# Side-chain choices for an antibody against a UPF0102 protein

The target is the UPF0102 protein CO179_05015 from Katanobacteria. Its site combines a helix near the N-terminus with a loop and strand near the C-terminus.

Target sequence: MEDRMQVGAWGEHRATTYLVENGFTILARNWRFKNRHEIDIVATKDDELVAIEVKTHAYPQETMPFEQVTKSKSRQITQALEIFAKEHNAHNMPLRIDVISIIRHPFSLEYFKSADFTL

Starting antibody Fv: VH: EVQLVESGGGLVQPGRSLRLSCAASGFTFSVSDMHWVRQVPGKGLEWVSGIDPFGSYIGYVKSVKGRFTISRDNAKNSLYLQMNSLRAEDTALYYCVKIPLGYSPLSYIGSWGQGTLVTVSS VL: DIQMTQSPSTLSASVGDRVTITCRASQSISNYLAWYQQKPGKAPKFLIYKASKLERGTPSRFSGSGDGTEFSLTISSLQPDDFATYYCLELDPLRLTFGQGTKVEIK

Predicted starting complex, target first:
Amino acid sequence: MEDRMQVGAWGEHRATTYLVENGFTILARNWRFKNRHEIDIVATKDDELVAIEVKTHAYPQETMPFEQVTKSKSRQITQALEIFAKEHNAHNMPLRIDVISIIRHPFSLEYFKSADFTL
Amino acid sequence: EVQLVESGGGLVQPGRSLRLSCAASGFTFSVSDMHWVRQVPGKGLEWVSGIDPFGSYIGYVKSVKGRFTISRDNAKNSLYLQMNSLRAEDTALYYCVKIPLGYSPLSYIGSWGQGTLVTVSS
Amino acid sequence: DIQMTQSPSTLSASVGDRVTITCRASQSISNYLAWYQQKPGKAPKFLIYKASKLERGTPSRFSGSGDGTEFSLTISSLQPDDFATYYCLELDPLRLTFGQGTKVEIK
């Protein structure tokens, strides 16, 4: 059972727990629009609409560019979040992208608010 | 106040079953990892089993795997341990444990119950 | 699997002494470590979480430090109530790993 655990799915459950504990309201998980736009978690806190990118690894990584979102990925997530906002009558809310980075062995979780897009 | 109250221990013969319960209060049970830990009198603690908030990710110590089943009922704020095929080596005081792992003030509070004694003897 | 190793196994001290207990993890666990206290016949009690943060109700004479693989618990001025066994614990959501313990005894 544990040997065949889907670390990515576990990581998304762990991230959901973190967000709820920190006062986020979860609006969607694994949100998809026409198979072209994907957001791991959509949530709200403090009147902001937040897309959360969840990065899960079984073991520590040697290079960490890391918990940051590339400018290309940021544009894709922003487009997806704008569509989400329109469909949910939230177009006036400020938009934000956060990253949660999780390692299973050993366990660690780090949260990155407003992920840095500079490369 | 975080409180964990175990029940269901007792004296049983080898090969029989017991079901332990833990009633939780004073914290958000539905977002907490929960564990069973046992202690042979005069000895150290041994982790027995753990369960995530969703009931989807479960672990067991090797010596109990296949015999013990952890479960939870978030609507009742309750944690359970079904212990089948009990052996003399399972004799211990069993604790319900919330570890101090979390990301808000209330979720950092760890707690141990008082324990419930399980004695497996002929 | 991670192993947690404490030292010393037993420590003799007098009231008022500064006491330091160490815990080593076989792999880095960042700061995901807790310390707890247990007295004979009593349930354990958490003192410190995330290596250095005091649990509610823990006296300020207790402090924790460390990151990675090396951790310590310090009691700045030992009180009569502090004679007990102290354990470290890796804070992992799916499996708990305990140190072997350090017994603090009256000299």

Binder residues are marked HC (heavy chain) or LC (light chain) and numbered sequentially along each chain; unmarked residues belong to the target. All structures here are computer models, and the binding effects are predicted from them rather than measured.

## The heavy-chain loops and neighboring light-chain contacts

Which way does predicted binding move with HC S56R, HC G102R and HC S104G? Sharply downward. Originally HC S56 grazes H13, while the other two positions lie at the edge of E21. The mutant cannot be placed reliably on the target. Long arginines may crowd the helix despite the nearby negative charge, but no single replacement can be blamed.

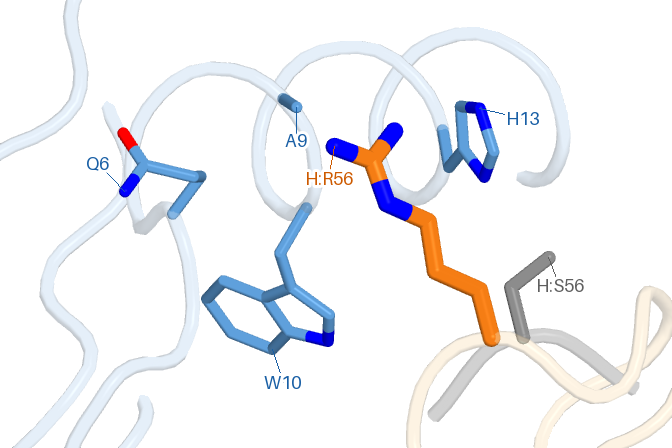
HC S56R is overlaid on the earlier pose near Q6, W10 and H13, with the old side chain gray, the new one orange and target residues blue. Here and below, any dashes link polar atoms that lie close in one sampled model; a bond that most other predictions lack is treated as absent in the text.

How does predicted affinity change with HC Y57W and LC D92W? It falls steeply. HC Y57 rests against M5, W10 and H13 and hydrogen-bonds to the W10 backbone, while LC D92 forms a salt bridge with R104. Tryptophans supply neither the hydroxyl nor the charge, and either loss could explain why no dependable binding mode emerges.

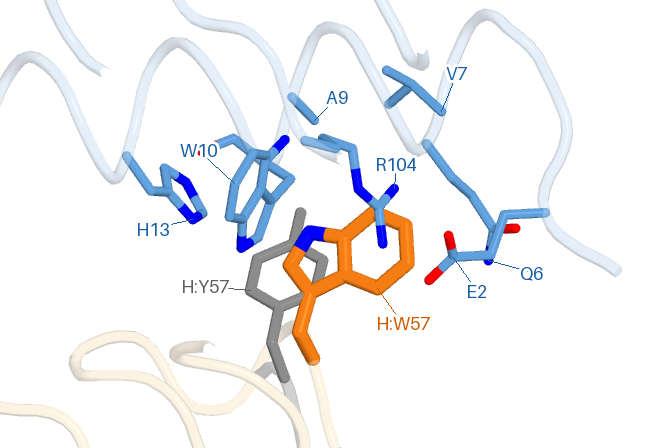
HC Y57W is shown near A9, W10 and H13.

Does modelled binding rise after HC F54L, HC Y57N and LC Y32F? No, it falls a long way. The heavy chain gives up two rings that lie against H13. LC Y32, which contacts F107 and S108 and hydrogen-bonds to the L109 backbone, loses its hydroxyl. The new arrangement is uncertain, and the effects cannot be separated.

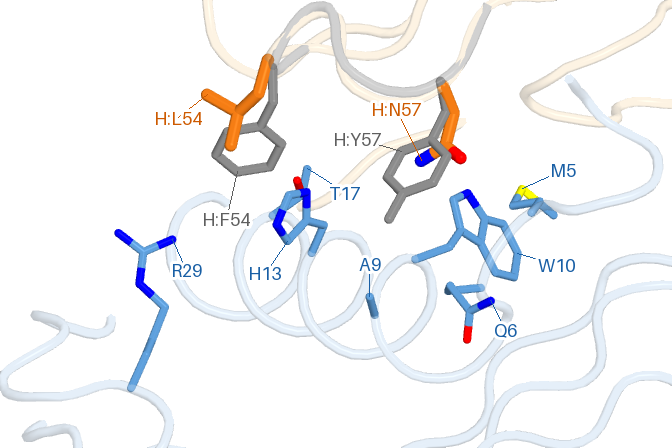
HC Y57N and HC F54L are overlaid on the earlier pose near M5, W10 and H13.

Does HC F54I alone reduce predicted binding? Yes, greatly. The phenylalanine sits against H13 and T16, and with isoleucine the antibody finds no convincing position. Both side chains are hydrophobic, which suggests that the ring's flat shape or reach matters here.

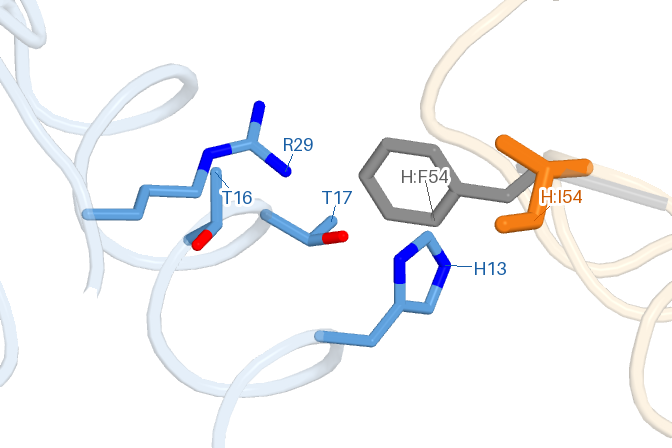
HC F54I is shown beside H13, T16 and T17.

In which direction do HC D33Y and HC F54L take computed binding? It deteriorates badly. Tyrosine removes the charge that pairs HC D33 with R14, and leucine removes the ring on H13 and T16. Either could be costly, though the model is too uncertain to show new contacts. The starting design remains the current lead.

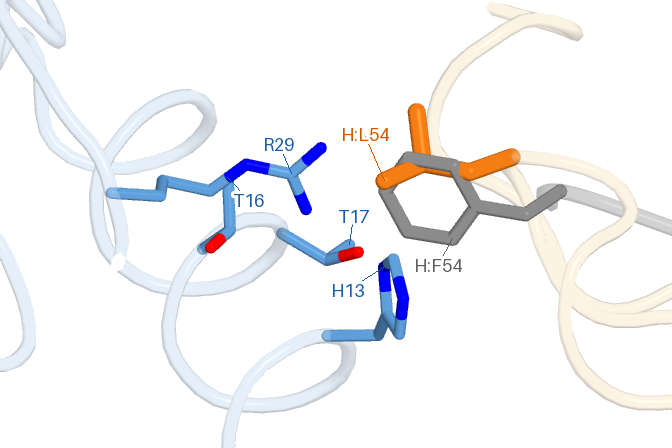
HC F54L is shown beside H13, T16 and T17.

## The helix around E21 and the loop around F107

What happens to predicted affinity with HC V31Y, HC S104G and LC I29L? It rises, and this mutant becomes the current lead. HC Y31 rests on V20, where valine meets both V20 and E21. HC G104 skims E21 and N22, much as serine skims E21, and LC L29 keeps a marginal contact with P106. Nearby, LC S30 gains a hydrogen bond to the F107 backbone. Small loop adjustments may contribute, but the credit belongs to the three replacements together.

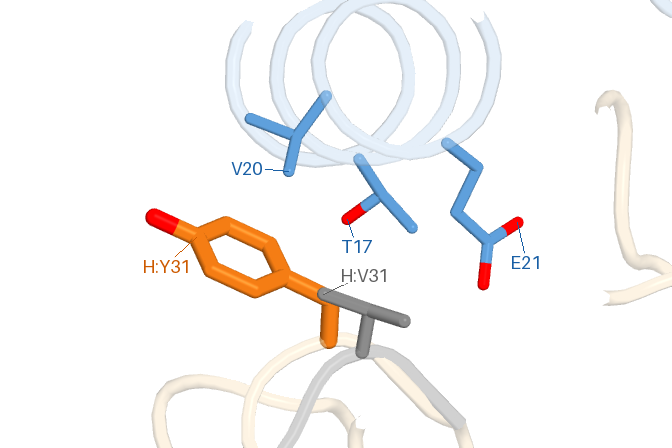
HC V31Y is shown with T17, V20 and E21.

Is binding expected to rise after HC P53N and LC P93L? No, it drops sharply. HC P53 only brushes R14 and T17, whereas LC P93 nestles against R14 and F107. The mutant has no well-defined placement. Proline restricts the backbone, so either replacement may disturb a loop's shape.

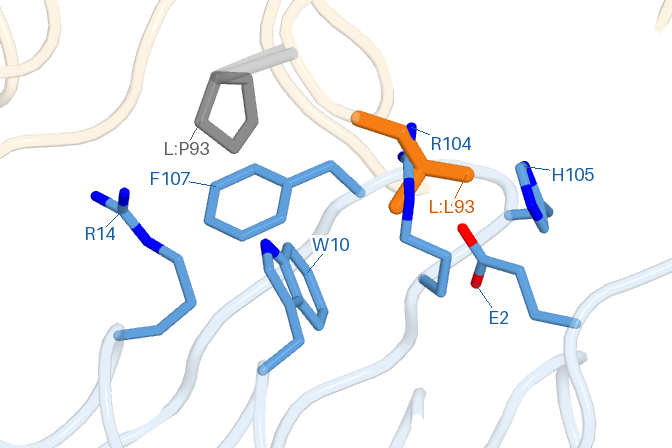
LC P93L is overlaid on the earlier pose near W10, R14 and F107.

Do HC Y57N and LC Y32L reduce modelled binding? Yes, severely. In the current lead, HC Y57 covers W10 and H13, LC Y32 covers F107 and S108, and each hydrogen-bonds to the target backbone. Shorter side chains may fail to span these gaps, but without a trustworthy structure or separate mutants, the share of each is unknown.

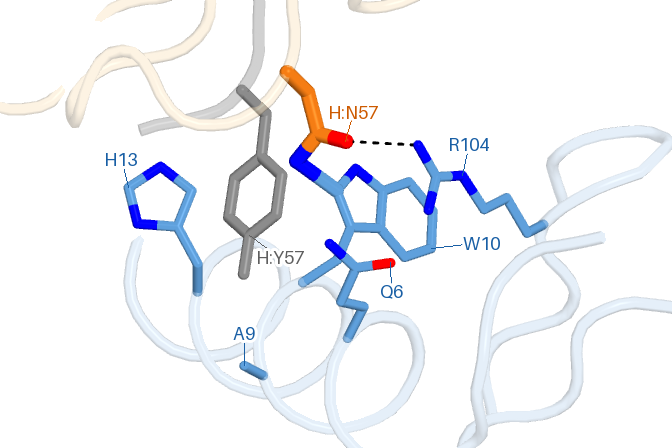
HC Y57N is shown near A9, W10 and H13.

Which way does predicted binding go with HC F54T, HC Y103F and LC S30Q? Far downward. The replacements remove the ring on H13 and T16, the HC Y103 hydroxyl that now bonds to R14, and the serine that bonds to the F107 backbone. No reliable complex results. Given the outcome of HC F54I, losing that ring could be enough.

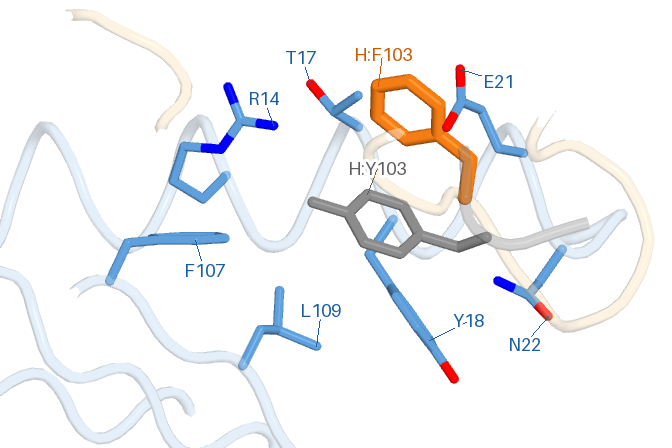
HC Y103F is overlaid on the earlier pose among R14, Y18, E21 and L109.

How does predicted affinity respond to LC D92F alone? It falls steeply. Phenylalanine cannot reproduce the aspartate's salt bridge with R104, and the antibody's position becomes uncertain. This isolated replacement suggests that the charge pair is an important anchor.

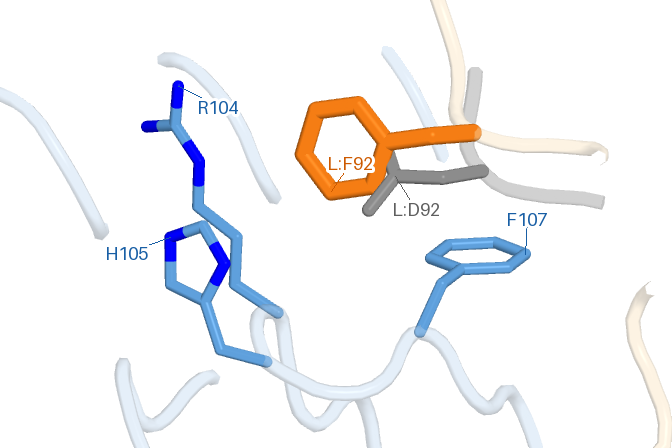
LC D92F is shown with R104, H105 and F107.

## The flanks of the site

Does computed binding rise after HC S56L? Yes, it rises, and the replacement joins the current lead. Serine hardly reaches H13, whereas leucine lies against it. The added nonpolar surface probably extends the cover that HC F54 and HC Y57 already give this histidine.

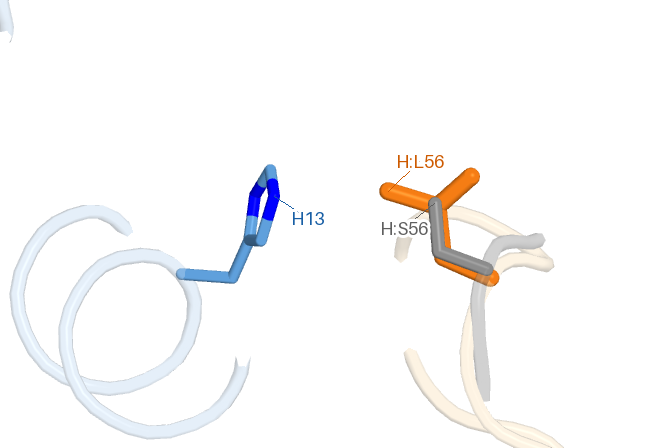
HC S56L is shown beside H13.

Do HC G59F and LC Y32A reduce predicted binding? No, they increase it, and both enter the current lead. Glycine makes no lasting target contact, but HC F59 reaches M1 and E2, while HC Y57 picks up M5 and LC L94 picks up M5 and R104. Alanine trades the tyrosine's packing on F107 and S108 for a faint touch of F107. The hydrogen bonds from HC Y103 to R14 and LC S30 to F107 also disappear. The new N-terminal packing plausibly outweighs these losses, although neither replacement is tested alone.

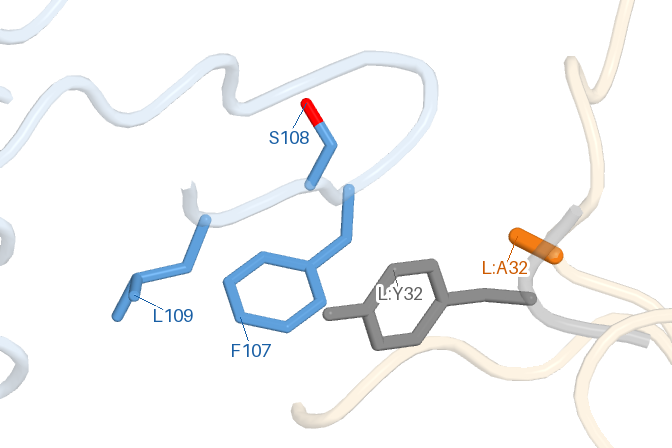
LC Y32A is shown with F107, S108 and L109.

## The CDR3 loops of both chains

In which direction does HC Y103F move modelled binding? Neither: it stays about level, and the current lead keeps tyrosine. Both rings contact Y18, F107 and L109, and the residue's backbone hydrogen bond to N22 persists, joined by one to E21. The hydroxyl appears dispensable in this setting.

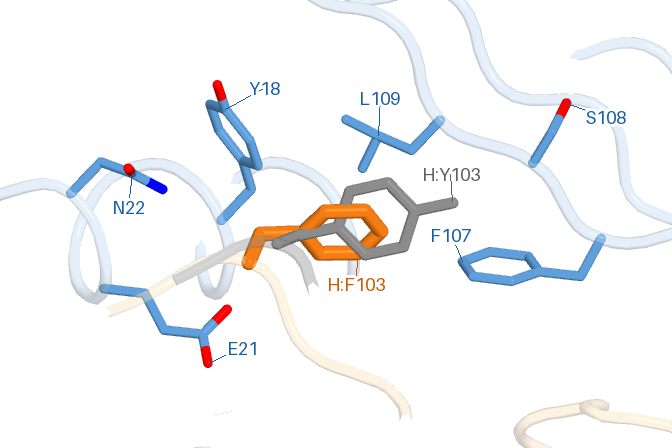
HC Y103F is shown among Y18, N22, F107 and L109.

What becomes of predicted affinity when HC Y103F comes with LC S28D and LC L94W? It falls sharply. HC F103 keeps its packing but loses the N22 bond, and LC D28, like serine, only grazes P106. LC W94 retains W10 and R104 while exchanging M5 for E2. Elsewhere, LC I2 and LC E90 gain contacts with H105, HC F59 loses M1, and LC P93 trades R14 for W10. Since HC Y103F alone is neutral, the light-chain replacements are the likelier cause, perhaps through the tryptophan's bulk.

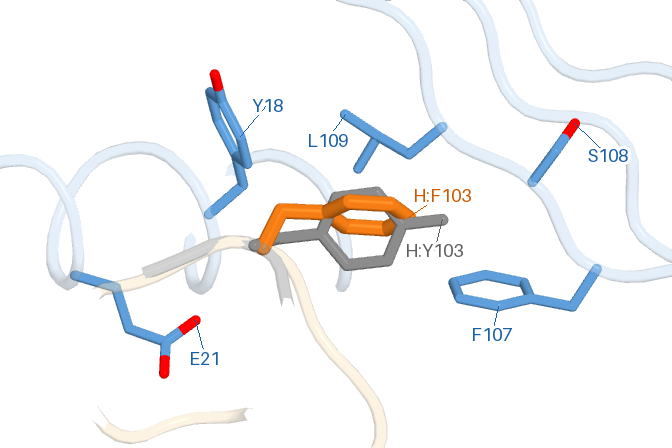
HC Y103F is shown with Y18, E21, F107 and L109.

Is binding predicted to rise after LC P93K? No, it falls heavily. Proline fits against R14 and F107, while the lysine mutant has no credible docking arrangement. A loosened loop would also fit the LC P93L mutant, and a positive charge near R14 may add repulsion.

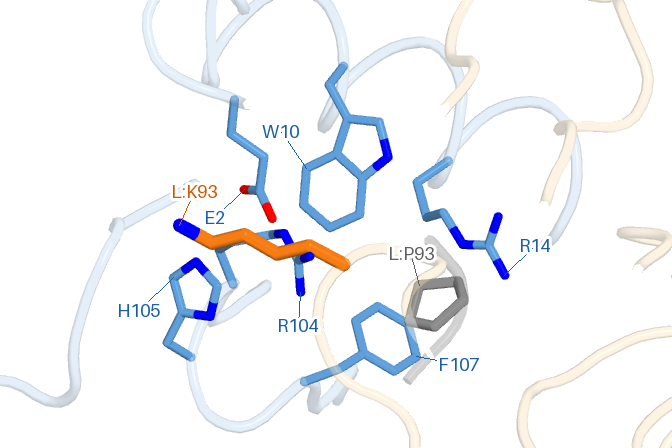
LC P93K is overlaid on the earlier pose near R14, R104 and F107.

Do HC Y103K, LC P93L and LC R95Q reduce computed binding? Yes, drastically. They remove the ring on Y18, F107 and L109, the proline on R14 and F107, and the arginine against M1. The new contacts cannot be established, though losing the proline may itself suffice.

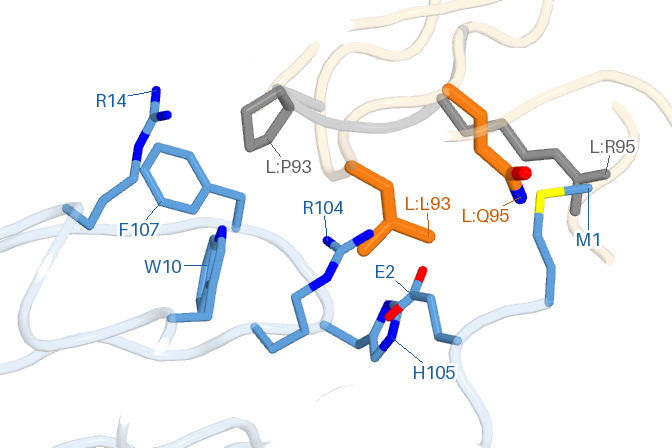
LC P93L and LC R95Q are overlaid on the earlier pose near M1, R14 and F107.

## The whole interface

The best design carries HC V31Y, HC S56L, HC G59F, HC S104G, LC I29L and LC Y32A. It is predicted to bind far better than the start, with a confidently modelled interface.

Final sequence: VH: EVQLVESGGGLVQPGRSLRLSCAASGFTFSYSDMHWVRQVPGKGLEWVSGIDPFGLYIFYVKSVKGRFTISRDNAKNSLYLQMNSLRAEDTALYYCVKIPLGYGPLSYIGSWGQGTLVTVSS VL: DIQMTQSPSTLSASVGDRVTITCRASQSLSNALAWYQQKPGKAPKFLIYKASKLERGTPSRFSGSGDGTEFSLTISSLQPDDFATYYCLELDPLRLTFGQGTKVEIK

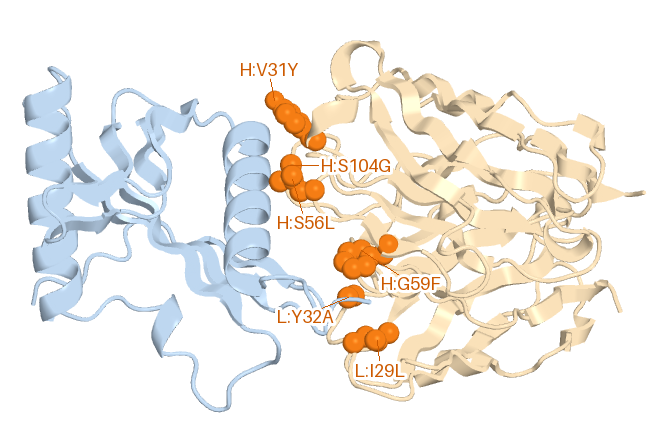
The final complex shows the target in pale blue, the binder in pale orange and the side chains that differ from the start as orange spheres.

The predictions most clearly favor an aromatic ring at HC F54 against H13 and T16, an acid at LC D92 facing R104, and a proline at LC P93 against R14 and F107. They also favor a hydrophobic HC L56 over H13, and accept tyrosine or phenylalanine at HC position 103, against Y18, F107 and L109.

Combined replacements give less direct support for keeping acidic HC D33 opposite R14, tyrosine at HC Y57 and leucine at LC L94 around W10, and for adding rings at HC F59 by M1 and E2 and at HC Y31 by V20. The LC Y32 ring can go, at least alongside HC F59. The models argue against trading salt bridges for aromatic bulk, substituting a branched side chain for the HC F54 ring, or giving up LC P93.